Designing a Minibinder Against Aphid eIF-4F 25 kDa Subunit

The binder covers a surface of helices and loops on the eIF-4F 25 kDa subunit from Aphidomorpha. This surface combines nonpolar side chains, including a tryptophan, with charged groups and exposed loop backbone. The 64-residue minibinder meets it with three strands and a helix.

Target sequence: MVEGEPVHQSDELPKVENEQAVETEPTVPEIEVRHPLENTWTLWLYENRSKNWEENVREVASFDTVEDFWCLFNHIKPPSQLSLGCDYNYFKNGIKPMWEDKRNSNGGRWLLQLPLAKNSPLVDNYWKNIIMSLIGEIYEHSSEINGATVNIRNKGTKIAVWTNNAAKDNGDNIMAIGRKIKEVLGAQNEKMVYETHSDNASKQGSFAKHAFVL

Starting binder sequence: MKIEIDVIPVKSPDGRRYAYLIISITDDDTKRRRYLLAQVDLDGSSPEEVVRDLLDLISFYLPR

All structures and binding changes described here are computational predictions rather than experimental observations. Each mutant is compared with the parent sequence, the best design up to that point.

1. K11R with Y20N is predicted to bind far worse. Binder Tyr20, on the second strand, rests against target Trp70 and hydrogen-bonds to target Asn74. The shorter asparagine keeps only the tryptophan contact, and the binder shifts. Position 11 makes no steady contact as either residue, but the loss cannot be assigned to one substitution.

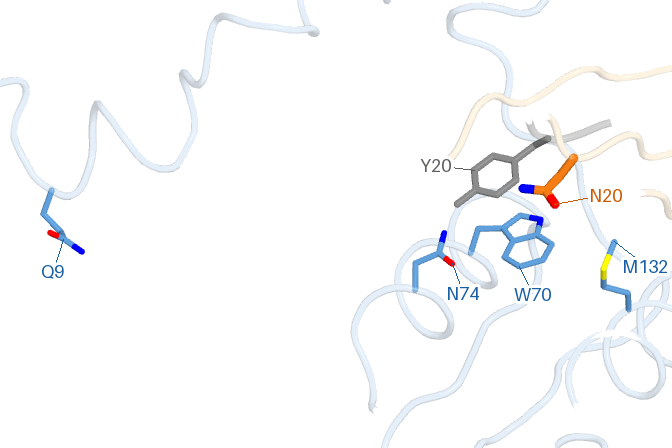
Y20N near target Trp70 and Asn74, with the old side chain gray, the new one orange and target residues blue. Each close-up shows one of several predicted models, with close polar atoms joined by dashes; the text counts only contacts that most of the models share.

2. Y35H with L37D is predicted to be very harmful. On the binder's third strand, Tyr35 lies against target His35, Pro36, Leu37, Val66 and Gly136, while binder Leu37 meets target Val66, Met132 and Ile135. The mutant cannot be placed reliably on the target. A plausible cause is the cost of burying aspartate among nonpolar groups, although histidine may contribute.

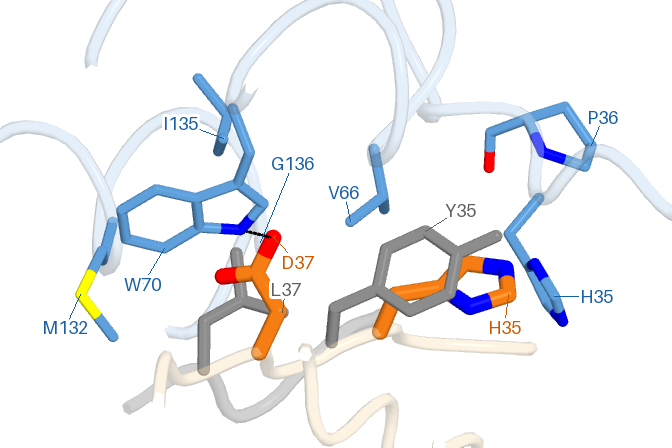
Y35H and L37D with target His35, Pro36, Val66, Met132 and Ile135.

3. I22L with Y35Q is predicted to be harmless, though no improvement. Binder Leu22 retains target His35 and Val66 but loses Trp70. Binder Gln35 gives up much of tyrosine's packing, yet preserves the hydrogen bonds to the backbone of target Pro36 and Gly136. Those bonds may matter more than the ring, although other contacts also rearrange. The parent sequence stays.

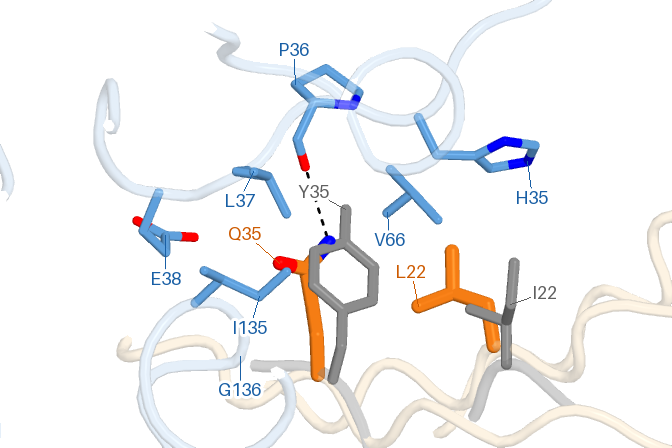
Y35Q and I22L with target His35, Pro36, Val66 and Gly136.

4. For D6E with Y61F, the predicted effect is neutral. Glutamate preserves the hydrogen bond from the binder's first strand to target His35, suggesting that either acid can reach. In the binder helix, Phe61 loses tyrosine's contact with target Ile138 without evident net cost. Neither substitution is kept.

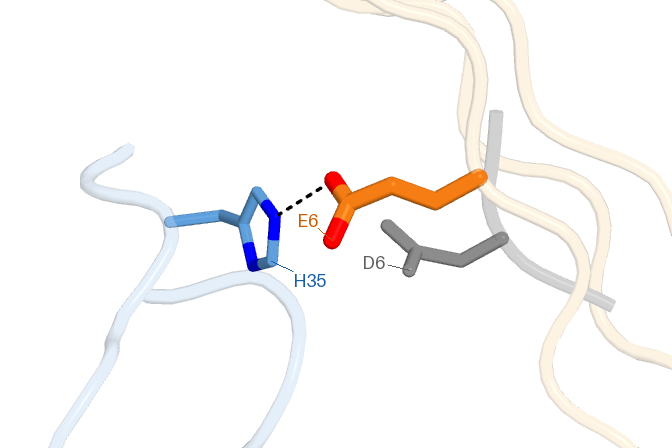
D6E beside target His35.

5. Y35E with L36K is a much poorer predicted binder. Two charged residues replace binder Tyr35 and its neighbor Leu36, which normally leans on target Ile138. No dependable bound arrangement emerges. Removing water from these charges may be too costly at a largely nonpolar site.

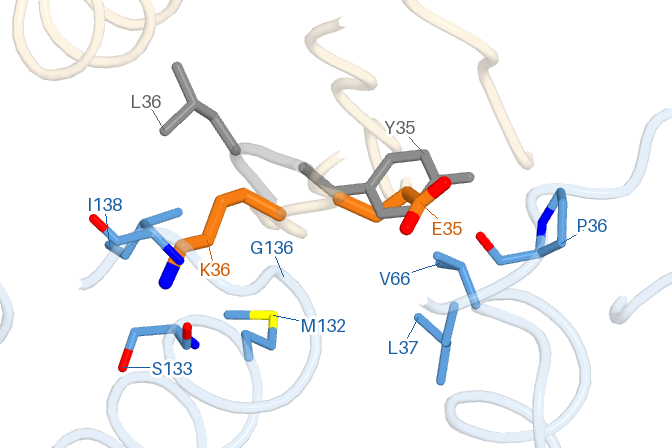
Y35E and L36K laid onto the parent's pose, with target Pro36, Val66, Gly136 and Ile138.

6. V7I with F60L is predicted to be helpful. Binder position 7 makes no steady target contact before or after. In the binder helix, Phe60 touches target Glu183, whereas Leu60 also reaches target Val184 and forms a backbone hydrogen bond to target Lys180. Leucine probably fits this target helix better than a rigid ring, though its effect is not isolated. Both substitutions enter the parent sequence.

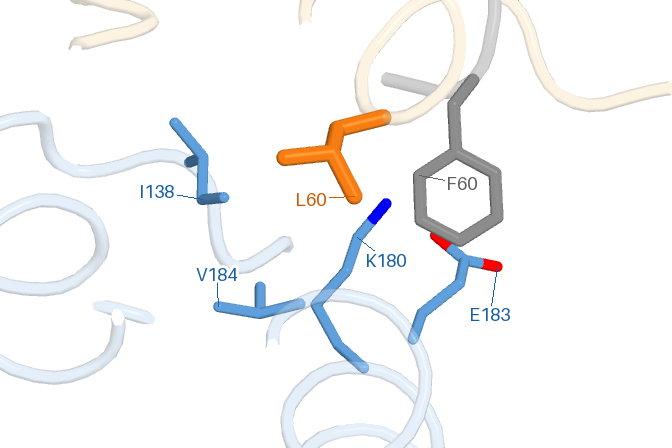
F60L with target Ile138, Lys180, Glu183 and Val184.

7. I22K with R33K is predicted to bind worse. Binder Ile22 sits against target His35 and Trp70, whereas lysine touches target Val66 and bonds to the backbone of target Pro36. Binder position 33 remains marginal. The binder moves, losing hydrogen bonds to target His35, Asn74 and Ser142, so accommodating Lys22 may cost more than its new bond returns.

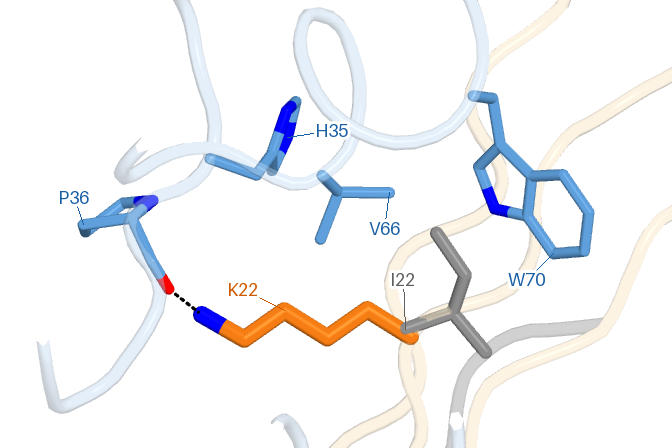
I22K with target His35, Pro36, Val66 and Trp70.

8. R33Q with A38I has a negative predicted effect. On the third strand, glutamine loses arginine's faint contacts with target His35, Pro36 and Glu38. Binder Ala38 grazes target Trp70 and Met132, while the larger isoleucine grazes only Met132. Some packing is even gained elsewhere, so the contacts do not readily explain the decline.

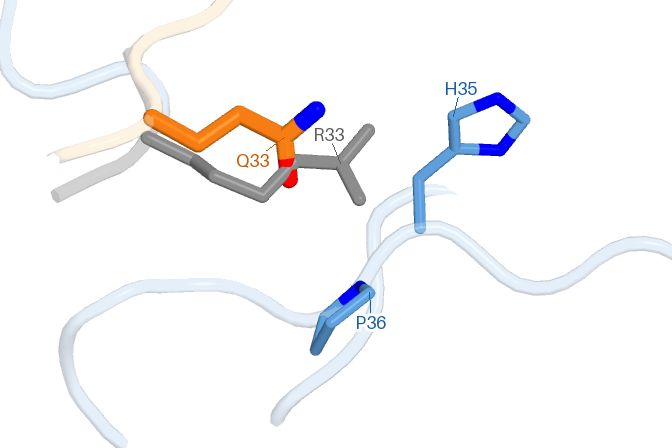
R33Q near target His35 and Pro36.

9. I8V with D28P is predicted to bind about as well as the parent sequence. Neither binder position, one in the first strand and one in a loop, engages the target steadily before or after. The shorter side chain and stiffer loop appear tolerated but are not carried forward.

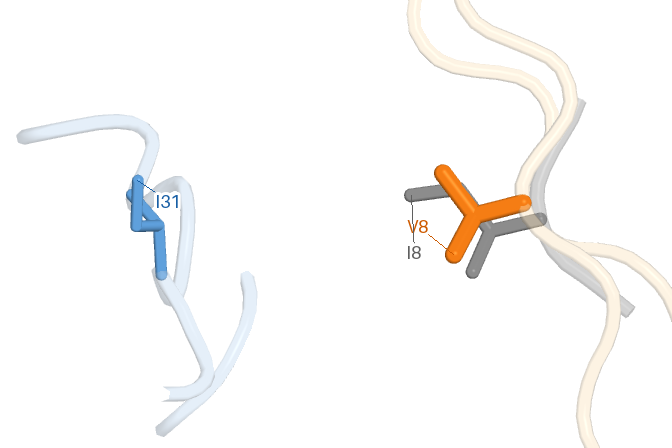
I8V near target Ile31.

10. K11I with D53I is a better predicted binder. Nonpolar residues replace charges in the binder's first strand and helix, with no steady target contact at either site before or after. Elsewhere, binder Ile22 regains target Val66, and binder Arg32 settles against target Glu38. The benefit may be indirect, perhaps through the binder's own fold. Both substitutions join the parent sequence.

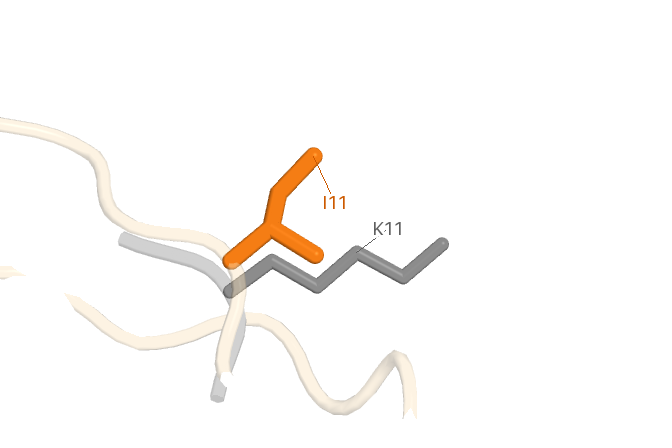
K11I, with no target residue close enough to draw.

11. S24H with L60Y is predicted to be harmful. Binder His24 loses serine's light touch on target His35, and binder Tyr60 loses leucine's contacts with target Lys180, Glu183 and Val184. Binder Arg32 also switches its salt bridge from target Glu38 to Glu137. As with phenylalanine, a ring at position 60 seems to fit less well than leucine.

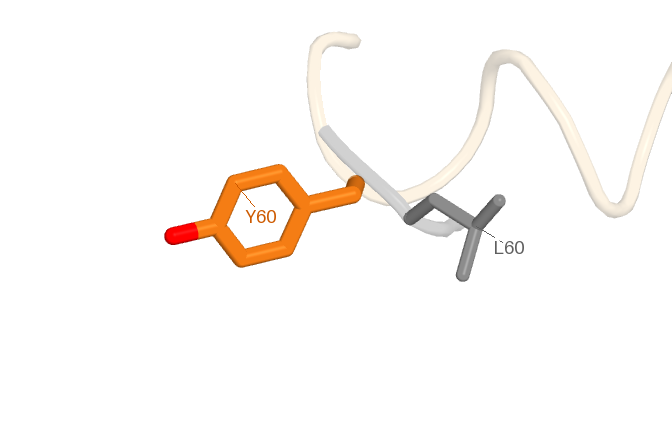
L60Y, with the old binder laid onto the new pose and no target residue close enough to draw.

12. L36Y with L60V is predicted to bind worse. Binder Tyr36 still meets target Ile138, but binder Val60 loses leucine's hold on the target helix. Valine is branched and nonpolar like leucine, but one carbon shorter, so insufficient reach is a likely explanation. A contribution from Tyr36 remains possible.

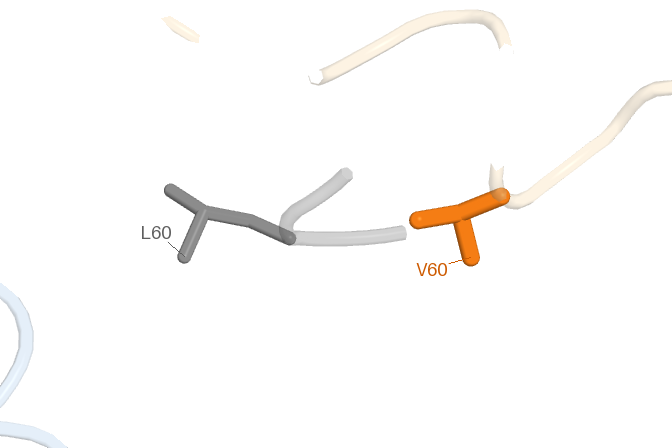
L60V, with the old binder laid onto the new pose and no target residue within drawing range.

13. Y20D with V50I is predicted to be harmless, without gain. Binder Asp20 keeps target Trp70 but loses the hydrogen bond to target Asn74, while helix position 50 has no steady contact. Binder Gln39 now touches Trp70, perhaps compensating. Losing tyrosine's hydrogen bond therefore seems insufficient to explain mutant 1. The parent sequence is unchanged.

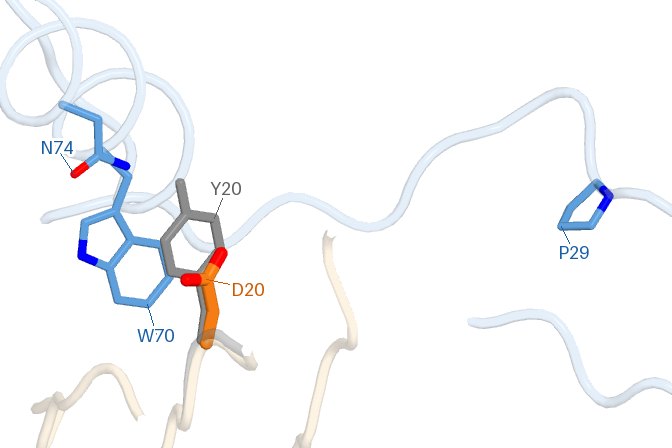
Y20D with target Pro29, Trp70 and Asn74.

14. With R34K and V50I, predicted binding is essentially unchanged. Binder Lys34 lies along target Glu137 as arginine does, consistent with either long, positive side chain suiting this acidic neighbor. Binder Ile50 again makes no steady contact, and neither substitution is retained.

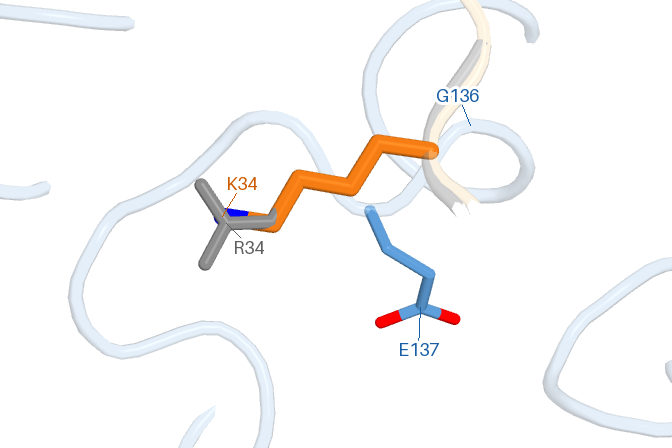
R34K beside target Gly136 and Glu137.

15. Y20Q with A38L is a poorer predicted binder. Binder Gln20 keeps target Trp70 and loses the bond to target Asn74. Binder Leu38 only brushes target Trp70, Asn129 and Met132. Since mutant 13 tolerates losing the same bond, suspicion falls on the added bulk at position 38, though the contacts do not establish this.

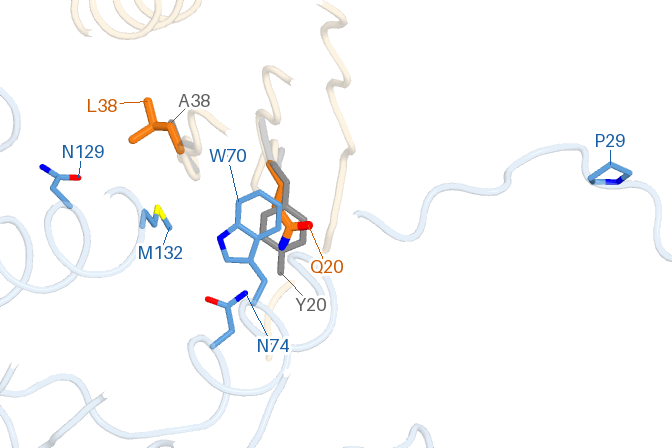
Y20Q and A38L with target Trp70, Asn74, Asn129 and Met132.

16. For D6I with A38V, the predicted effect is strongly negative. Binder Ile6 touches target His35, but its side chain cannot hydrogen-bond as aspartate does. Binder Val38 only skims target Met132. Elsewhere, binder Ile22 loses target Val66, and binder Leu60 loses target Lys180 and Val184. The missing bond, the added bulk or both may unsettle the wider interface.

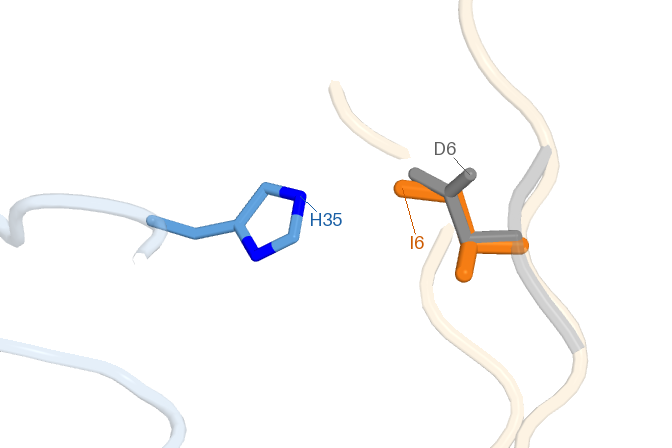
D6I beside target His35.

The best design is mutant 10, which carries V7I, K11I, D53I and F60L. It is predicted to bind far better than the starting design, and its interface is modelled with confidence.

Final binder sequence: MKIEIDIIPVISPDGRRYAYLIISITDDDTKRRRYLLAQVDLDGSSPEEVVRILLDLISLYLPR

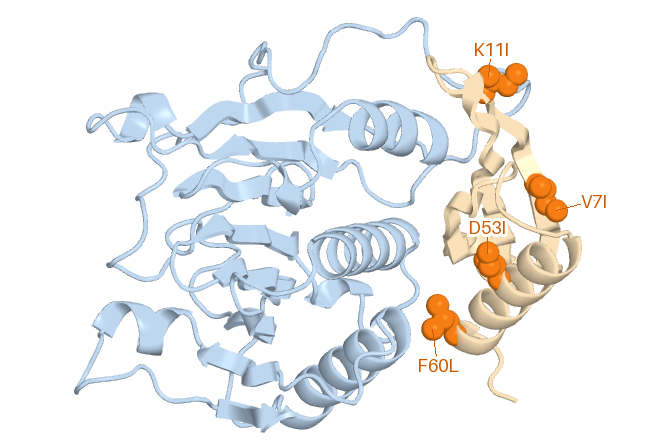
The final complex, with the target pale blue, the binder pale orange and side chains that differ from the start as orange spheres.

The predictions favor a nonpolar center, with binder Ile22 and Leu37 covering the patch around target Val66 and Trp70, and binder Leu36 meeting target Ile138. Binder position 35 should preserve the bonds to the backbone of target Pro36 and Gly136, as tyrosine and glutamine both do. Around this center, the favored binder has an acid at position 6 for target His35, Arg32 for target Glu38 and Ser142, and a long, basic residue at 34 beside target Glu137. Binder Tyr20 engages target Trp70 and Asn74, although aspartate appears tolerated there.

In the binder helix, leucine is the favored residue at 60, ahead of aromatic rings or the shorter valine. Isoleucines at 11 and 53 are favored as a pair despite lacking steady target contacts. The predictions discourage charges at binder positions 22 and 35 to 37, a nonpolar residue at 6, and larger replacements for Ala38. Because the substitutions come in pairs, each preference at a single position remains an inference.